Researcher: The target is ATP synthase subunit delta from Bacteroidota, possibly just one domain of it.

Target sequence: MVTSKITNRYAKSLLDLAIEKNQLNDCYNDLINVEKVCSESSDFTMMLKSPIVNTNKKLTILNSIFKKRISKLTFSFIEIITKKKREPLLHAISKNFLELFKEHHKIISASVTTTIPLDKDLRNKIVSFVKNSLDSKVELDEKINEDILGGAIIKIGDFQLDNSVKKQLNELKNTYSKNLFTKNL

Starting minibinder: DDDDEEFELSEETLERLKRVAAELYAAYREAGGTPASMRELIASLRRRADSEDELKVMVILILYLLIFDDQ

Modeller: The structures and all changes in binding are computational predictions, not measurements.

Researcher: The first mutant has E6D and I60V. Binder E6 is a loop residue with no steady target contact, while I60, in helix 3, packs against target I154, I156, F159 and L161. What happens?

Modeller: Predicted binding is about unchanged, so the starting design stays. D6 makes no steady contact either. V60 loses I154 but keeps the rest, which suggests a slightly smaller hydrophobic residue can still cover this patch.

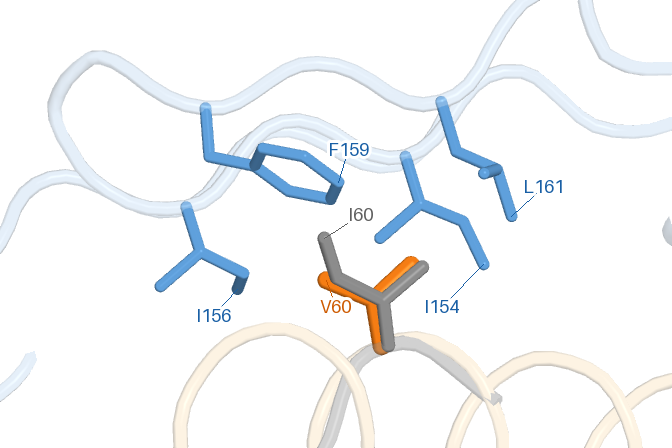
I60V beside target I154, I156, F159 and L161, with the old side chain gray, the new one orange and target residues blue. Here and below, any dashes link polar atoms that lie close in one sampled model; only those that persist from model to model count as bonds in the text.

Researcher: What about E5K, reversing the charge of a loop residue with no stable hold on the target?

Modeller: It scores level with the starting design and is not kept. The binder shifts, but K5 finds no lasting partner, so its charge probably matters little.

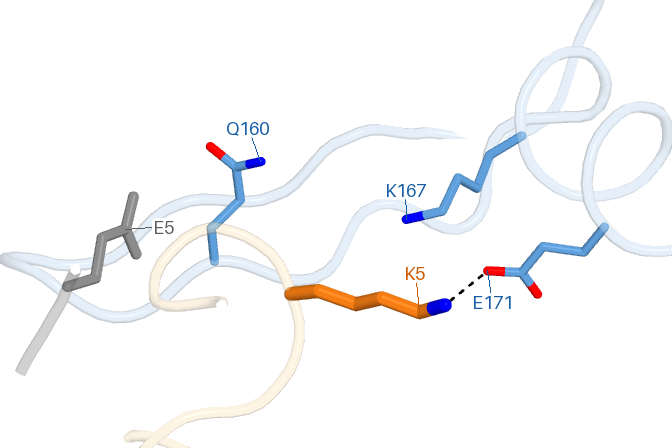
E5K shown with target Q160, K167 and E171.

Researcher: And V59W? This helix 3 valine rests against target F129, L134 and I156.

Modeller: It is predicted to weaken binding greatly and is dropped. No reliable bound arrangement emerges, so there are no new contacts to describe. Tryptophan is probably too bulky for the space among those hydrophobic residues.

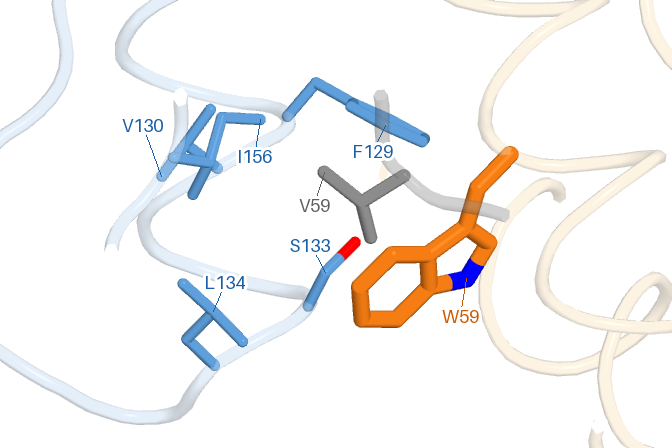
V59W shown with target F129, V130, S133, L134 and I156.

Researcher: Next are L55F and I67E, both in helix 3. L55 touches target L134, and I67 touches target L118 and I126.

Modeller: This mutant comes out behind in the prediction and is set aside. F55 lies against target S133 instead, and E67 against target L122 and A152. Putting a carboxylate in hydrophobic surroundings is a plausible cost, but losing the L55 contact could also contribute.

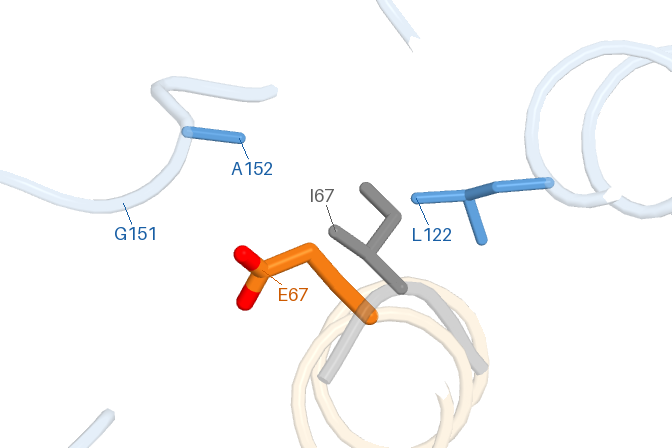
I67E shown with target L122, G151 and A152.

Researcher: How do D53F and I62L fare? In helix 3, D53 meets target F159 and I62 meets target F129.

Modeller: The prediction hardly moves, and neither is adopted. Both new residues keep the same partners. The binder repositions and its K56 loses target F159, which may offset any benefit from pairing aromatic rings.

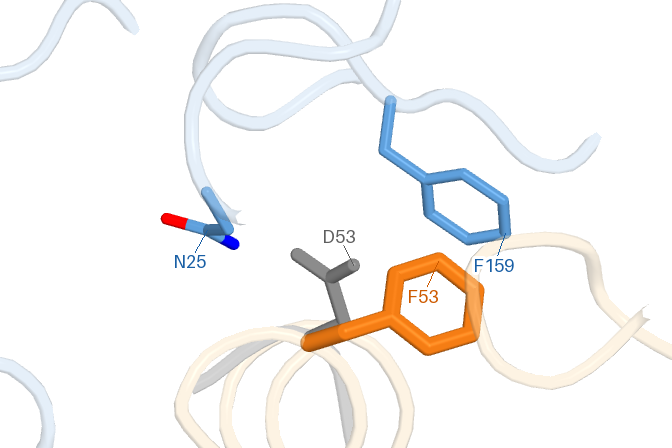
D53F shown with target N25 and F159.

Researcher: F7G removes a loop side chain that has no consistent target contact. Does that matter?

Modeller: Modelled binding stays much the same, so the starting design remains. G7 only grazes target F159, and the ring seems dispensable in this design.

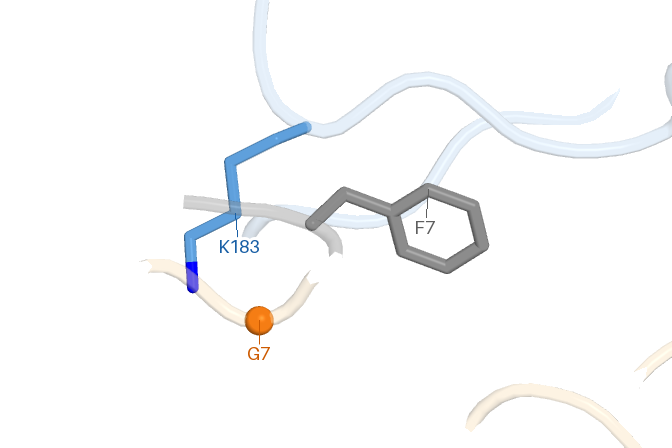
F7G shown with target K183.

Researcher: Now R46K and E52R. R46, in helix 2, hydrogen-bonds to the backbone of target S133. E52, in helix 3, has no steady partner.

Modeller: The pair is predicted to strengthen binding, and this becomes the best design so far. In a shifted pose, K46 forms a salt bridge with target D135, hydrogen-bonds to the backbone of target N132 and packs against S133. R52 lies against target L134 and hydrogen-bonds to its backbone and to S136. Long, positive side chains seem to suit this helix end and its acidic loop, though the credit cannot be divided between them.

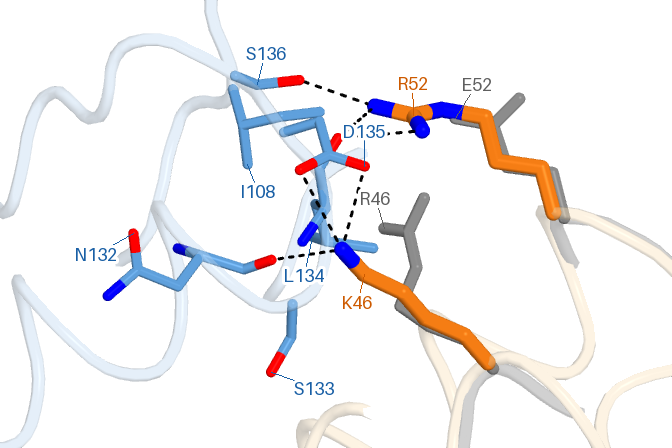
R46K and E52R shown with target I108, N132, S133, L134, D135 and S136.

Researcher: On that background, what do L45Y and L66V do? L45 in helix 2 and L66 in helix 3 both lean on target F129.

Modeller: The modelled interface deteriorates sharply, and both are discarded. Y45 keeps F129 and adds a hydrogen bond to target S133, but V66 loses steady contact. Binder L41 also leaves F129, and binder L63 leaves target V130. Disturbed packing around F129 likely outweighs the new bond, and either substitution could be responsible.

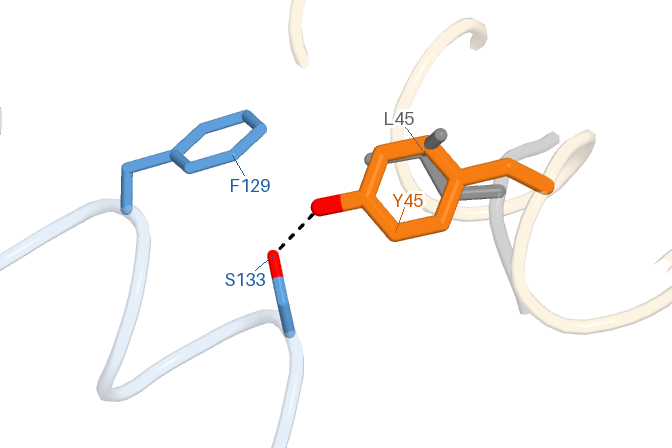
L45Y shown with target F129 and S133.

Researcher: What about I42K with L55I? I42, in helix 2, now contacts target F129 and N132, and L55 still contacts target L134.

Modeller: It scores below the best design so far and is not carried forward. Both new residues keep those partners, and binder Y64 gains hydrogen bonds to the target backbone. However, binder L45, V59 and L63 lose target F129, L134 and V130, respectively. Again, added hydrogen bonds seem not to repay lost hydrophobic packing.

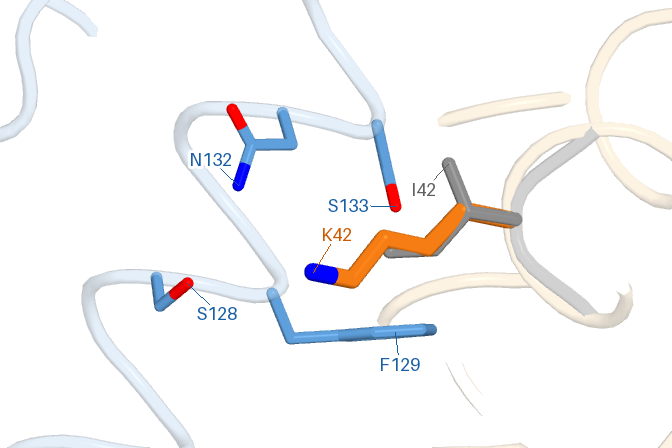
I42K shown with target S128, F129, N132 and S133.

Researcher: Another mutant combines F7E and L55K. The loop residue F7 now just brushes target F159, and L55 sits on target L134.

Modeller: It comes out about even in the prediction, so neither is kept. E7 makes a backbone-to-backbone hydrogen bond with target T3, which needs no particular side chain. K55 still packs against L134, perhaps using its hydrocarbon stem in place of leucine.

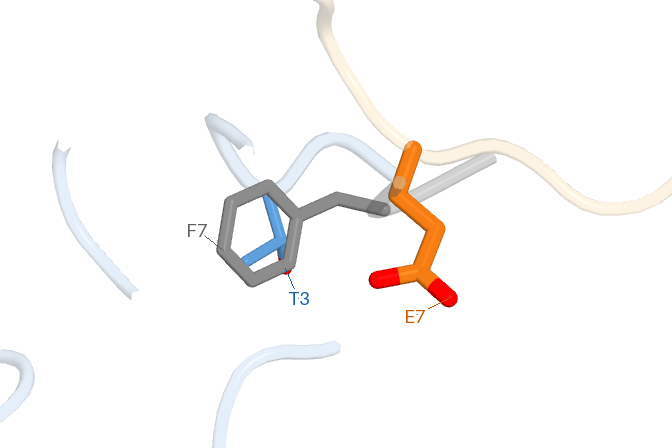
F7E shown with target T3.

Researcher: And G33R with L63I? G33 is in a loop without steady target contact. L63, in helix 3, nestles among target I126, F129, V130, I154 and I156.

Modeller: The modelled interface improves, and both join the best design so far. R33 has no steady partner, while I63 keeps all those neighbors except I156. Isoleucine may fit the hollow better, or arginine may act indirectly, but the contacts do not explain the gain.

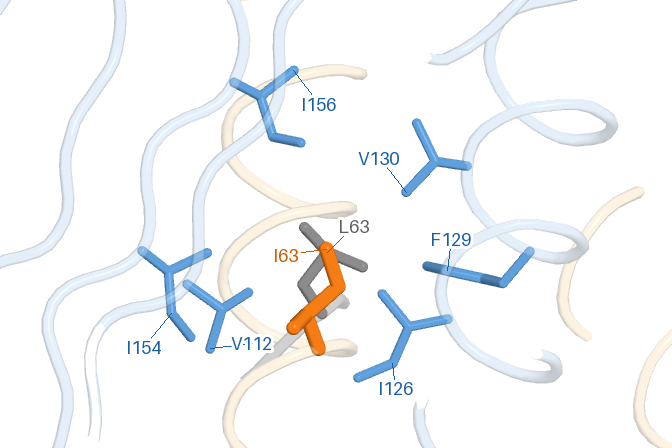
L63I shown with target V112, I126, F129, V130, I154 and I156.

Researcher: What does I42V do on its own? In this design I42 touches target F129, N132 and S133.

Modeller: Predicted binding holds steady, and isoleucine stays. V42 gives up S133 but retains F129 and N132, so the extra carbon appears unnecessary.

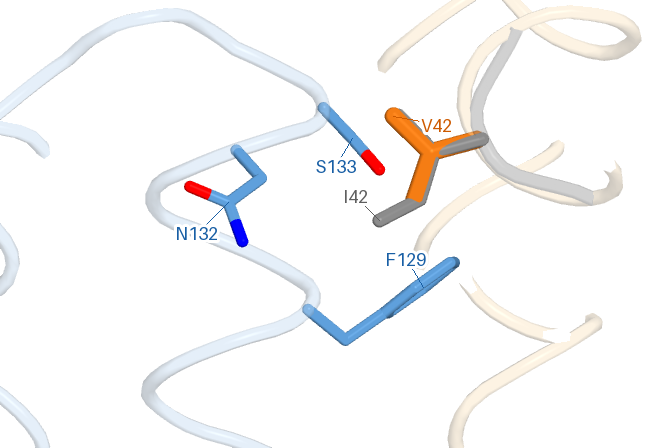
I42V shown with target F129, N132 and S133.

Researcher: And E8D, shortening an acidic loop residue that has no regular target partner?

Modeller: It scores on a par with the best design so far and is left out. D8 has no partner either, and the charge is unchanged, so the target probably sees little difference.

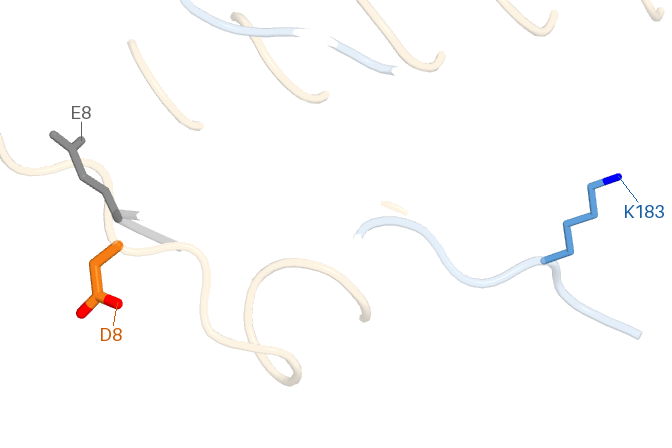
E8D shown with target K183.

Researcher: What about V59I? The valine currently packs against target F129 and L134.

Modeller: There is no clear change in predicted binding, so valine remains. I59 also reaches target S133 and I156, while binder I63 loses target V130. The site seems to have room for an extra carbon, though not for tryptophan's rings.

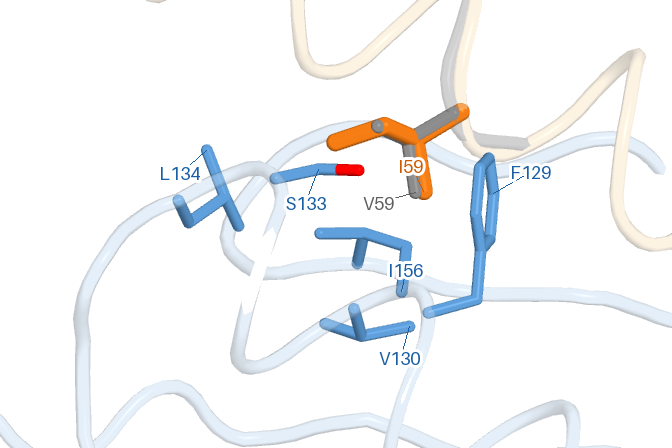
V59I shown with target F129, V130, S133, L134 and I156.

Researcher: How does L61Y fare? This helix 3 leucine contacts target F181.

Modeller: It comes out ahead in the prediction and is kept. Y61 packs against target L161 instead, while binder V59 loses target L134. The ring may extend coverage of the target's hydrophobic strands. As the only substitution here, it accounts for the gain.

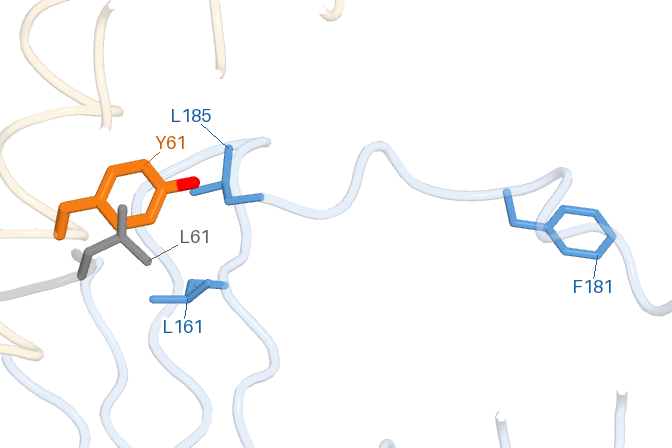
L61Y shown with target L161, F181 and L185.

Researcher: Which design is best overall?

Modeller: That last mutant, carrying G33R, R46K, E52R, L61Y and L63I. It scores far above the starting design, with a confidently predicted interface.

Final sequence: DDDDEEFELSEETLERLKRVAAELYAAYREAGRTPASMRELIASLKRRADSRDELKVMVIYIIYLLIFDDQ

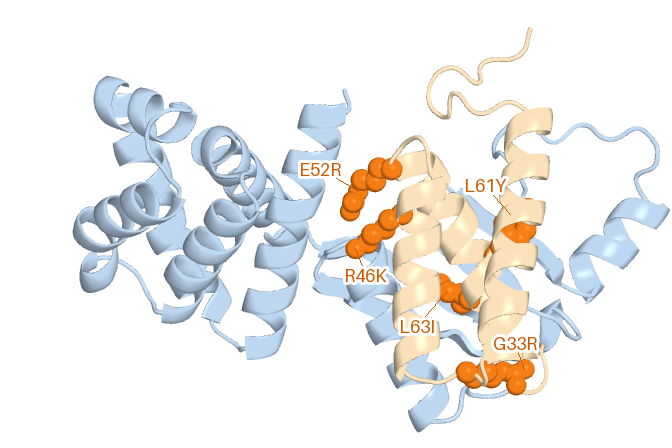
The whole final complex, with the target pale blue, the binder pale orange and side chains that differ from the start as orange spheres.

Researcher: So what does this target want from a binder?

Modeller: The predictions favor close hydrophobic packing on a target helix and the neighboring strands. Binder M38, I42, L45, V59, I62, I63 and L66 surround target F129, with I63 also reaching target I126, V130 and I154. Binder I60, Y61 and Y64 cover the strand surface around target L161, and binder I67 meets target L118 and I126. Modest aliphatic side chains suit binder positions 42, 59, 60, 62 and 63, while tyrosine is favored over leucine at 61.

At the edge, the predictions favor binder K46 and R52 together, engaging target N132 through S136, including the acidic D135. The tested loop positions 5 to 8 appear tolerant.

They disfavor tryptophan at binder position 59, as well as the pairs L45Y with L66V, L55F with I67E, and I42K with L55I. The likely lesson is to avoid crowding or loosening the packing around target F129, even in exchange for hydrogen bonds, and to be wary of putting charge into the hydrophobic center.